Designing a nanobody against Bacteroidota Dps

The target was Dps, a non-specific DNA-binding protein from Bacteroidota.

Target sequence: MIMETKEKTFVRLGFNQKDTSELIGQINLLISSYHVHYQKLRNFHWNVTGKDFFDLHEKFEELYDFSKVNIDDLAERVRVFGARPTATLHEYLAASKIAEPEGIPGPDDMVDQILTDFEILLSQMINVLETANDLGDVSTIDLVNSMVKQTEKYYWMFTSWLEEK

Starting nanobody, 122 residues: DVQLVESGGGSVQAGGSLRLSCAASGRTLSDLTIAWFRQAPGKEREFVVAIMASTYVTSYADSVKGRFTISVDNAKDTVYLQMNSLKPEDTAVYYCAANLKGSFPEEDFDYWGLGTQVTVSS

Predicted starting complex, target first:
């Protein structure tokens, strides 16, 4: 006969710790990729040159401001589950699926890299949404859906920028 | 100061399942990044899966995605590897390894177990 042990985790949120570990890991992967993306946007904001300077300088800043808000919201969601968000530069580089830029990219290459980053972020957001849906975690679904819509809008905008004739 | 002891290896027929365990001592599991590596005879050791125990971030080799699942029990300082749909090419000695750096590359793993044999017959 096995004696039952009472759990003292965040069960009162309708979850047990075992059921949420995959979701937490996926959110932390997303946080980590977002940090590399965030720093890339700051790099590009500081270093973009050429005839498109004012447009790109402004838009890269808008994006890293949004990225900062999204990172904070995701990290605090991890804390709501009683878990630890990835929180060091070493952890971000180890876990991120987004690569740091190499060398000094020109403006078209900067935008191409940001579009690739959006594809990676969207893929990770979809994975979070799927796991959150399986758990009935409507709050995570709501949070991440807003990030999906934001990212898709900027994807269209930057794709439009690249389609110059 | 970190010690790792693998268990759960054995022989199964193709399509079967095994569950490996890695018990950590000397430090709490939540301080560690834990990985499984494997080495078949005459081959280089290869990465299988890793988890950062406090954040649950995981990384799987493509060859095992969908078949293997890593999990942690921080209360027991133990990491588990559930291996399903096993194939003869999964035959290897499986090593549990750990680091305190939050890192996935093999060269950053400072602590290694002695390994456990997994044999999958056709």
């Amino acid at each position: 006969m096995i004696m039952e042990t009472k759990e003292k985790t965040f069960v009162r949120l309708g979850f047990n710790q075992k059921d949420t570990s995959e979701l937490i890991g996926q959110i932390n992967l997303l946080i980590s990729s977002y940090h590399v993306h965030y720093q890339k946007l700051r790099n590009f904001h500081w270093n973009v040159t050429g005839k498109d300077f004012f447009d790109l300088h402004e838009k890269f800043e808008e994006l890293y401001d949004f990225s900062k808000v999204n990172i904070d919201d995701l990290a605090e969601r991890v804390r709501v589950f009683g878990a630890r968000p990835t929180a060091t530069l070493h952890e971000y580089l180890a876990a991120s699926k987004i690569a740091e830029p190499e060398g000094i990219p020109g403006p078209d290459d900067m935008v191409d890299q940001i579009l690739t980053d959006f594809e990676i972020l969207l893929s990770q957001m979809i994975n979070v949404l799927e796991t959150a849906n399986d758990l009935g975690d409507v709050s995570t679904i709501d949070l991440v859906n807003s990030m999906v819509k934001q990212t898709e809008k900027y994807y269209w905008m930057f794709t439009s920028w690249l389609e110059e004739k | 100061d970190v010690q790792l002891v693998e268990s759960g290896g054995g022989s199964v027929q193709a399509g079967g399942s095994l569950r490996l365990s890695c018990a950590a001592s000397g430090r709490t599991l939540s301080d560690l990044t834990i990985a499984w590596f494997r080495q078949a005879p005459g081959k280089e050791r290869e990465f299988v899966v890793a988890i950062m125990a406090s954040t649950y971030v995981t990384s799987y080799a493509d060859s095992v995605k969908g078949r293997f699942t890593i999990s942690v029990d921080n209360a027991k300082d133990t990491v588990y590897l559930q291996m399903n749909s096993l194939k003869p090419e999964d035959t290897a000695v499986y090593y549990c390894a750990a680091n305190l750096k939050g890192s996935f590359p093999e060269e950053d793993f400072d602590y290694w177990g002695l390994g456990t044999q997994v044999t999958v017959s056709s």

The target site included the helical residues Ser21, Ile24, Gly25, Asn28, Leu29, His90, Glu91, Ala94 and Ala95, and the loop residues Arg84 to Ala87 and Lys97. The nanobody, numbered sequentially along its chain, met it with CDR2 and CDR3. All structures and binding outcomes here were computational estimates, and none was measured. Each step was built on and compared with the reference, the best design up to that point.

The first step combined p.Thr28Pro and p.Leu32Phe in the nanobody's CDR1, where neither original residue touched the target consistently. The predicted binding outcome, with the reference as the point of comparison, was a wash. The new side chains also made no steady contact, probably lying too far from the site to matter, and the starting design remained the reference.

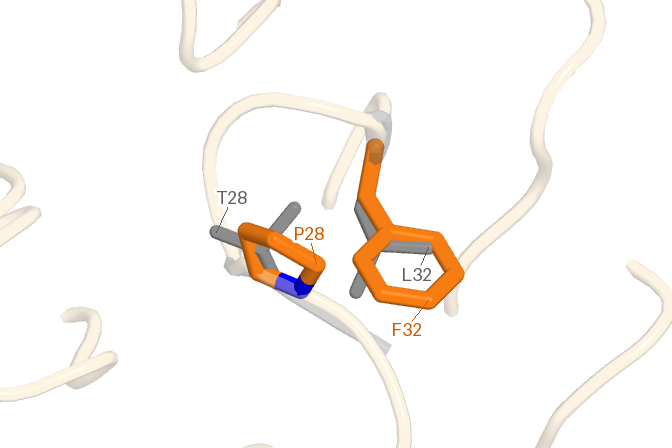
Close-up of p.Thr28Pro and p.Leu32Phe, with old side chains gray and new ones orange; target residues, blue in these views, are too distant to appear here. The close-ups each come from a single predicted structure, whose polar contacts are dashed; only those that persist from model to model count as bonds in the text.

Next came p.Val57Ala and p.Ser59Arg in CDR2. Val57 had rested against the target's Asn28, and Ser59 had grazed its Lys97. In this variant, the predicted interaction was greatly weakened. No reliable pose emerged, and the pair was dropped. Alanine may have given up useful packing, and arginine may have been repelled by Lys97, but the two effects could not be separated.

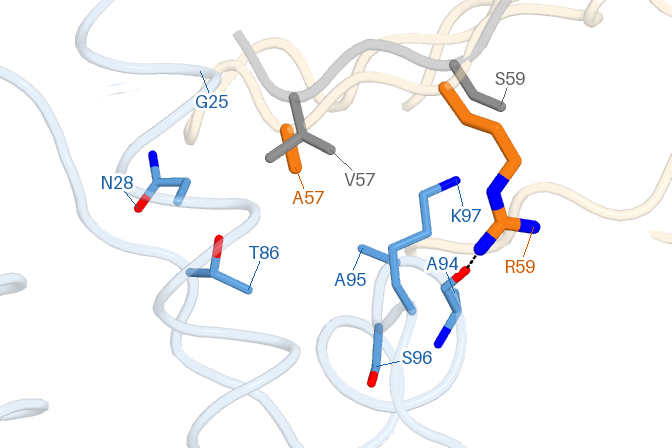
Close-up of p.Val57Ala and p.Ser59Arg, with target residues including Asn28 and Lys97.

The substitution p.Lys101Tyr changed a CDR3 residue that had a backbone hydrogen bond with the target's His90. Applied to the reference, it was predicted to disfavor binding. The complex could not be modelled with confidence, so lysine stayed. Tyrosine can offer the same backbone atoms, which suggested that its bulky ring was the difficulty.

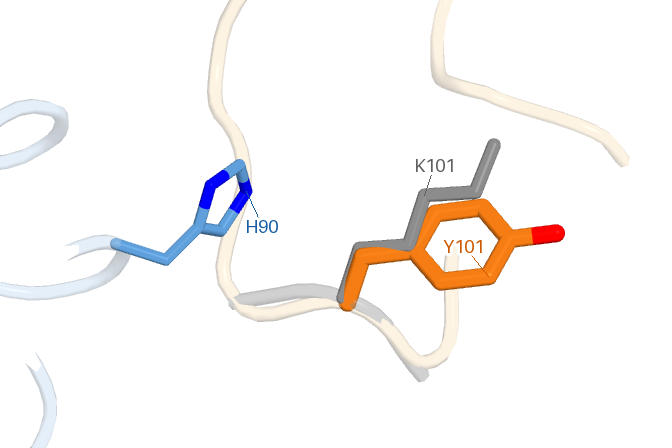
Close-up of p.Lys101Tyr with the target's His90.

In CDR2, p.Thr55Gln replaced a threonine that lay against the target's Asn28 and Thr86 and had a backbone hydrogen bond with Asn28. The computed outcome was neither gain nor loss. Glutamine kept that bond, packed against Arg84 and Thr86, and hydrogen-bonded to Glu91. The nanobody's Met52 and Val57 gained contact with Glu91 and Ala95 respectively, but its Lys101 lost the bond to His90. These changes may have cancelled out, and the reference stood.

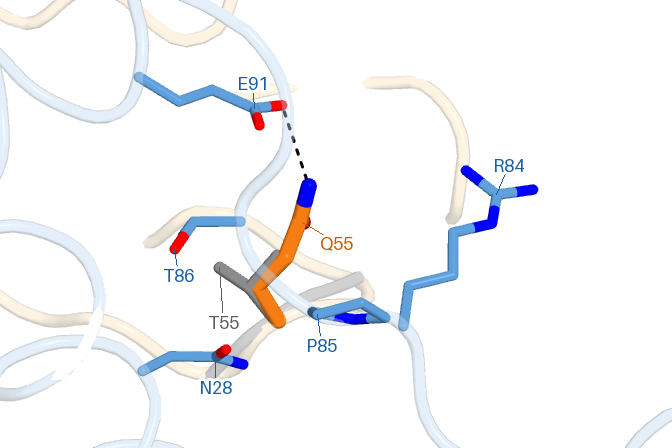
Close-up of p.Thr55Gln with the target's Asn28, Arg84, Thr86 and Glu91.

The following step paired p.Lys101Leu with p.Gly102Asn in CDR3. Lys101 had provided its backbone bond to the target's His90, while Gly102 had only brushed His90, Glu91 and Ala94. In the double variant, the modelled interaction was preserved. Both new residues made backbone hydrogen bonds with His90, and Asn102 leaned on Glu91. The charge of Lys101 thus seemed dispensable in this pairing, but neither substitution was adopted.

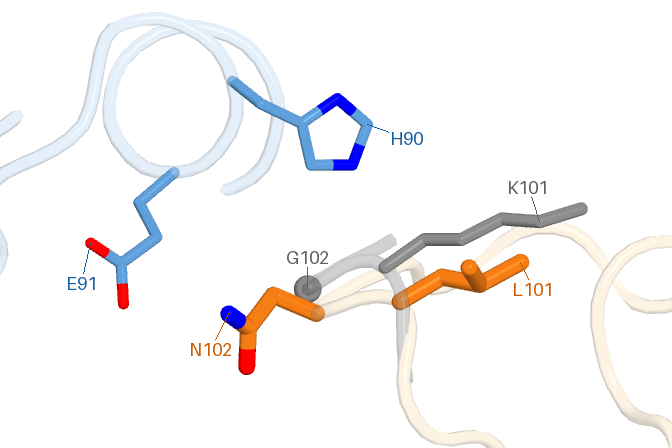
Close-up of p.Lys101Leu and p.Gly102Asn with the target's His90 and Glu91.

With p.Met52Arg, the change fell on a CDR2 residue in faint contact with the target's Glu91, Ala94 and Ala95. It was predicted to disfavor binding strongly. No dependable pose was found, and methionine was retained. Despite the nearby glutamate, a large charged group may have fitted poorly beside the alanines.

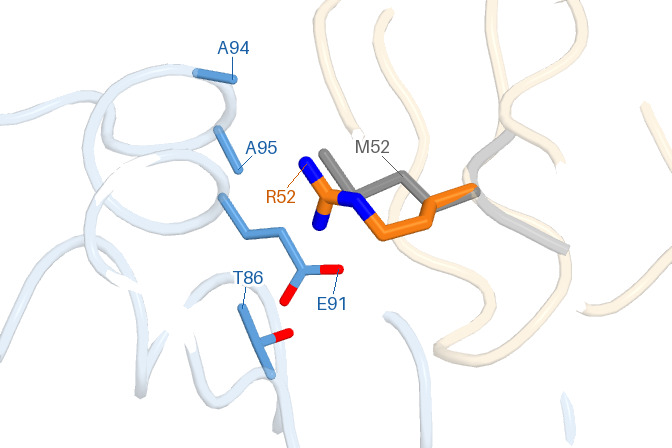
Close-up of p.Met52Arg with the target's Thr86, Glu91, Ala94 and Ala95.

Another CDR2 step joined p.Thr55Tyr to p.Ser59Asp. Thr55 had contacted the target's Asn28 and Thr86, and Ser59 had only just reached Lys97. Against the reference, the predicted outcome was a gain. Tyr55 kept the backbone bond to Asn28, packed across Asn28, Arg84, Pro85, Thr86 and Glu91, and hydrogen-bonded to Glu91. Asp59 formed a salt bridge with Lys97. Broad ring contact and charge pairing were both plausible causes, and this step could not divide the credit. The double variant became the reference.

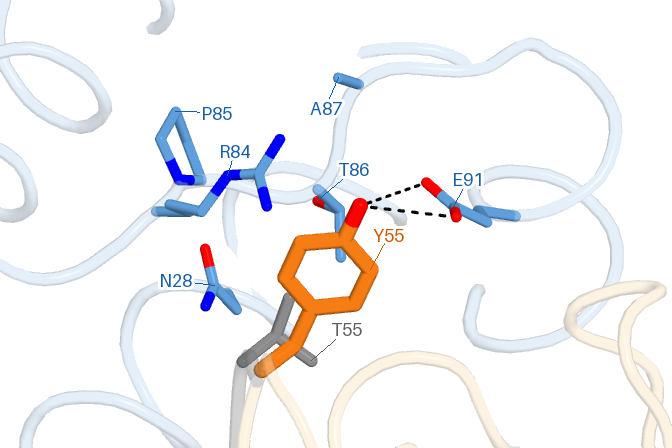
Close-up of p.Thr55Tyr with the target's Asn28, Arg84 to Ala87, and Glu91.

In CDR3, p.Gly102Arg put a side chain where glycine had skimmed the target's His90, Glu91 and Ala94. In this variant, the computed interaction was strengthened. Arg102 made a backbone hydrogen bond with His90 and both packed against Glu91 and formed a salt bridge with it. Asparagine had made similar contacts without the salt bridge, so charge pairing probably supplied the benefit, outweighing a close approach to the target's positive Arg84. Arg102 joined the reference.

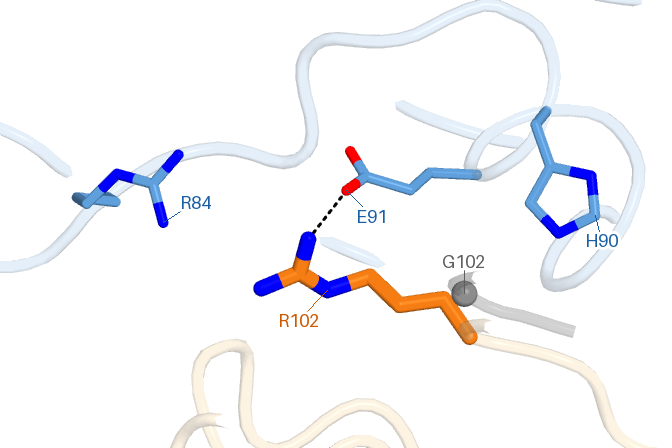
Close-up of p.Gly102Arg with the target's Arg84, His90 and Glu91.

The substitution p.Met52Phe revisited the CDR2 methionine, now lightly touching the target's Glu91 and Ala94. Applied to the reference, it was expected to disfavor binding. Phenylalanine made only glancing contact with those residues and Ala95, which did not explain the loss. Like arginine, it may have been an awkward shape for the space. Met52 stayed.

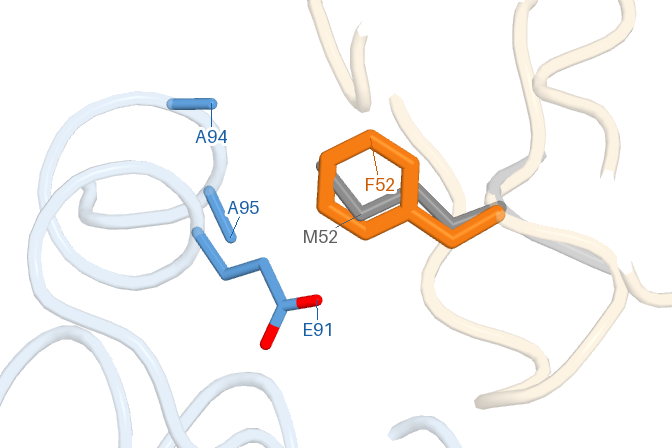
Close-up of p.Met52Phe with the target's Glu91, Ala94 and Ala95.

Then p.Tyr55His replaced the CDR2 tyrosine that spanned the target's Asn28, Arg84 to Thr86, and Glu91. The predicted outcome relative to the reference was a loss. Histidine retained the backbone bond to Asn28 but packed only against Pro85 and Thr86, with no hydrogen bond to Glu91. Since glutamine had made that bond without a net benefit, tyrosine's advantage probably came from combining reach with broad packing. Tyr55 was kept.

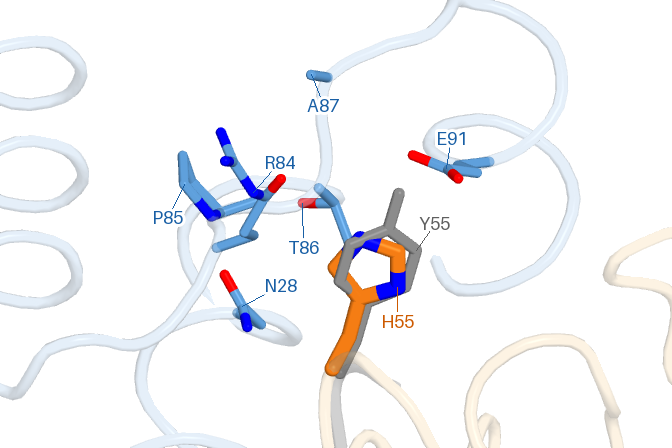
Close-up of p.Tyr55His with the target's Asn28, Arg84 to Ala87, and Glu91.

The next step combined p.Tyr55Ser and p.Arg102Lys. Both original residues had bonded to the target's Glu91, with Tyr55 also covering Asn28 and the loop, and Arg102 bonding to His90. In this variant, the modelled interaction was weakened. Lys102 reproduced arginine's favorable contacts without crowding Arg84, and the nanobody's Val57 gained contact with Leu29, but Ser55 touched only Asn28. The missing ring was the likelier cause, though it was not isolated. The reference was unchanged.

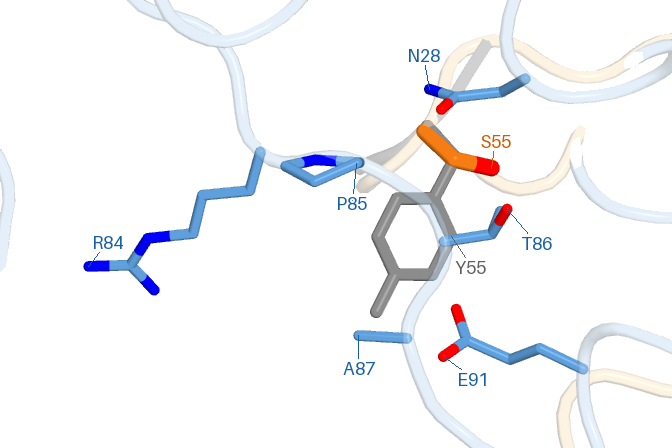
Close-up of p.Tyr55Ser with the target's Asn28, Arg84 to Ala87, and Glu91.

The same positions then received p.Tyr55Pro and p.Arg102Asp, replacing the ring on the target's loop and the salt bridge to its Glu91. Together they were predicted to disfavor binding severely. No credible pose remained, and both were discarded. Proline may have distorted CDR2 as well as removing the ring, while aspartate may have been repelled by Glu91.

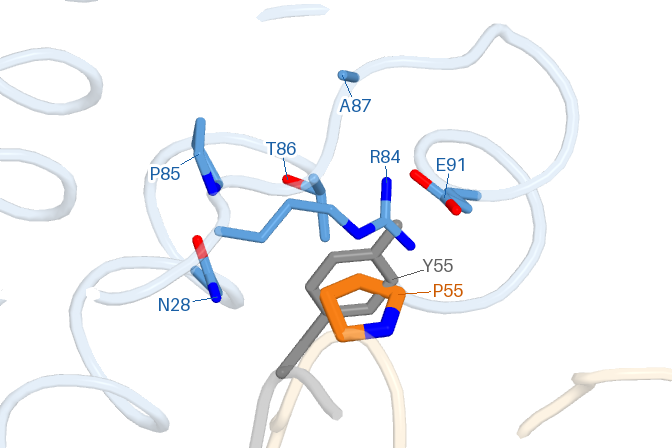
Close-up of p.Tyr55Pro with the target's Asn28, Arg84 to Ala87, and Glu91.

In a further step, p.Tyr55Ser accompanied p.Asp59Ser, altering the tyrosine on the target's loop and the aspartate paired with its Lys97. The computed outcome against the reference was a large loss. Ser55 again contacted only Asn28, and Ser59 hardly reached Lys97. The drop exceeded that of the earlier Ser55 variant, suggesting that the Lys97 salt bridge mattered, although those designs also differed at position 102. Neither substitution was kept.

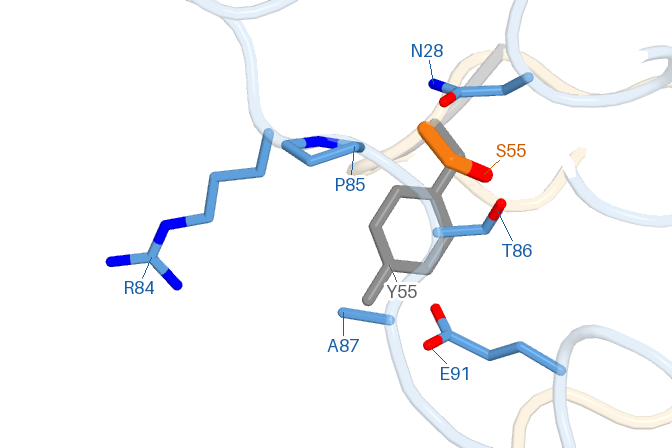
Close-up of p.Tyr55Ser with the target's Asn28, Arg84 to Ala87, and Glu91.

The substitution p.Pro105Glu concerned a CDR3 residue with no stable target contact. In this variant, the predicted interaction was essentially preserved. Glutamate found no partner either, and the nanobody's Phe104 lost its packing on the target's Ala94, hinting that this contact contributed little. The reference retained proline.

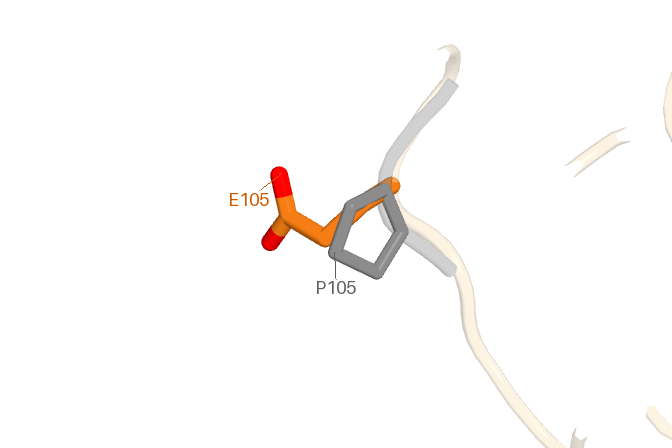
Close-up of p.Pro105Glu, with no target residue near enough to be drawn.

Next, p.Ser54Asp in CDR2 was combined with p.Phe104Tyr in CDR3. Ser54, hydrogen-bonded to the target's Arg84 in the starting design, had no steady contact in the reference, while Phe104 rested on Ala94. Applied together, the substitutions were predicted to favor binding. Asp54 formed a salt bridge with Arg84, whereas Tyr104 only brushed Ala94 and Ala95. The nanobody's Val57 gained packing on Leu29, and its Tyr55 lost packing on Asn28. The salt bridge was the most plausible source of the gain, but neither substitution was tried alone. Both were carried forward.

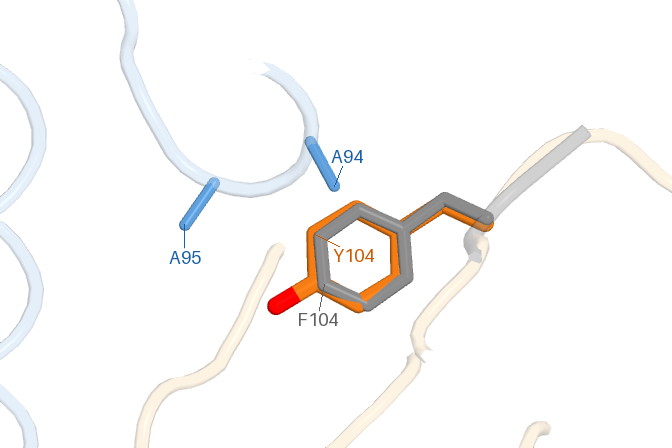
Close-up of p.Phe104Tyr with the target's Ala94 and Ala95.

This design was the best overall, with a confidently modelled interface and predicted binding far better than at the start. It carried p.Ser54Asp, p.Thr55Tyr, p.Ser59Asp, p.Gly102Arg and p.Phe104Tyr.

Final sequence: DVQLVESGGGSVQAGGSLRLSCAASGRTLSDLTIAWFRQAPGKEREFVVAIMADYYVTDYADSVKGRFTISVDNAKDTVYLQMNSLKPEDTAVYYCAANLKRSYPEEDFDYWGLGTQVTVSS

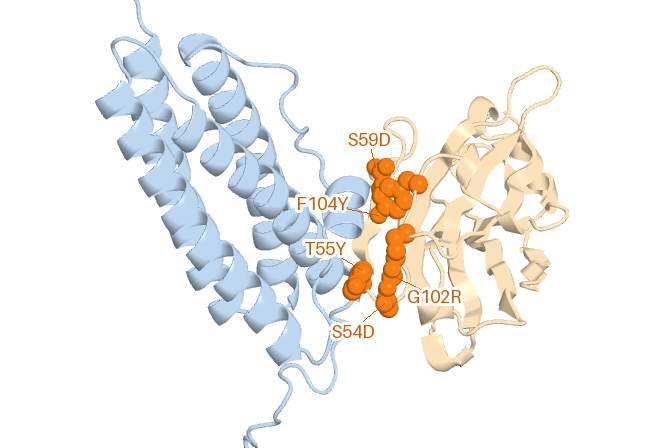
The final complex, with the target pale blue, the nanobody pale orange and side chains that differ from the start as orange spheres.

For this target, the predictions favored broad packing flanked by complementary charges. Nanobody position 55 was best served by tyrosine, which covered the target's Arg84 to Thr86 and bonded to Asn28 and Glu91. Beside it, Tyr56 lay on Ser21 and Ile24, and Val57 on Asn28 and Leu29. Position 102 favored a long positive side chain facing Glu91, and both 101 and 102 made backbone bonds with His90. Aspartates at 54 and 59 suited Arg84 and Lys97, though each arrived with another substitution.

The predictions argued against arginine or phenylalanine at 52, tyrosine at 101, and giving up the tyrosine at 55. With less certainty, they also discouraged alanine at 57, positive charge at 59 and negative charge at 102. The substitutions tried at 28, 32 and 105, which had no steady target contact, offered no predicted benefit.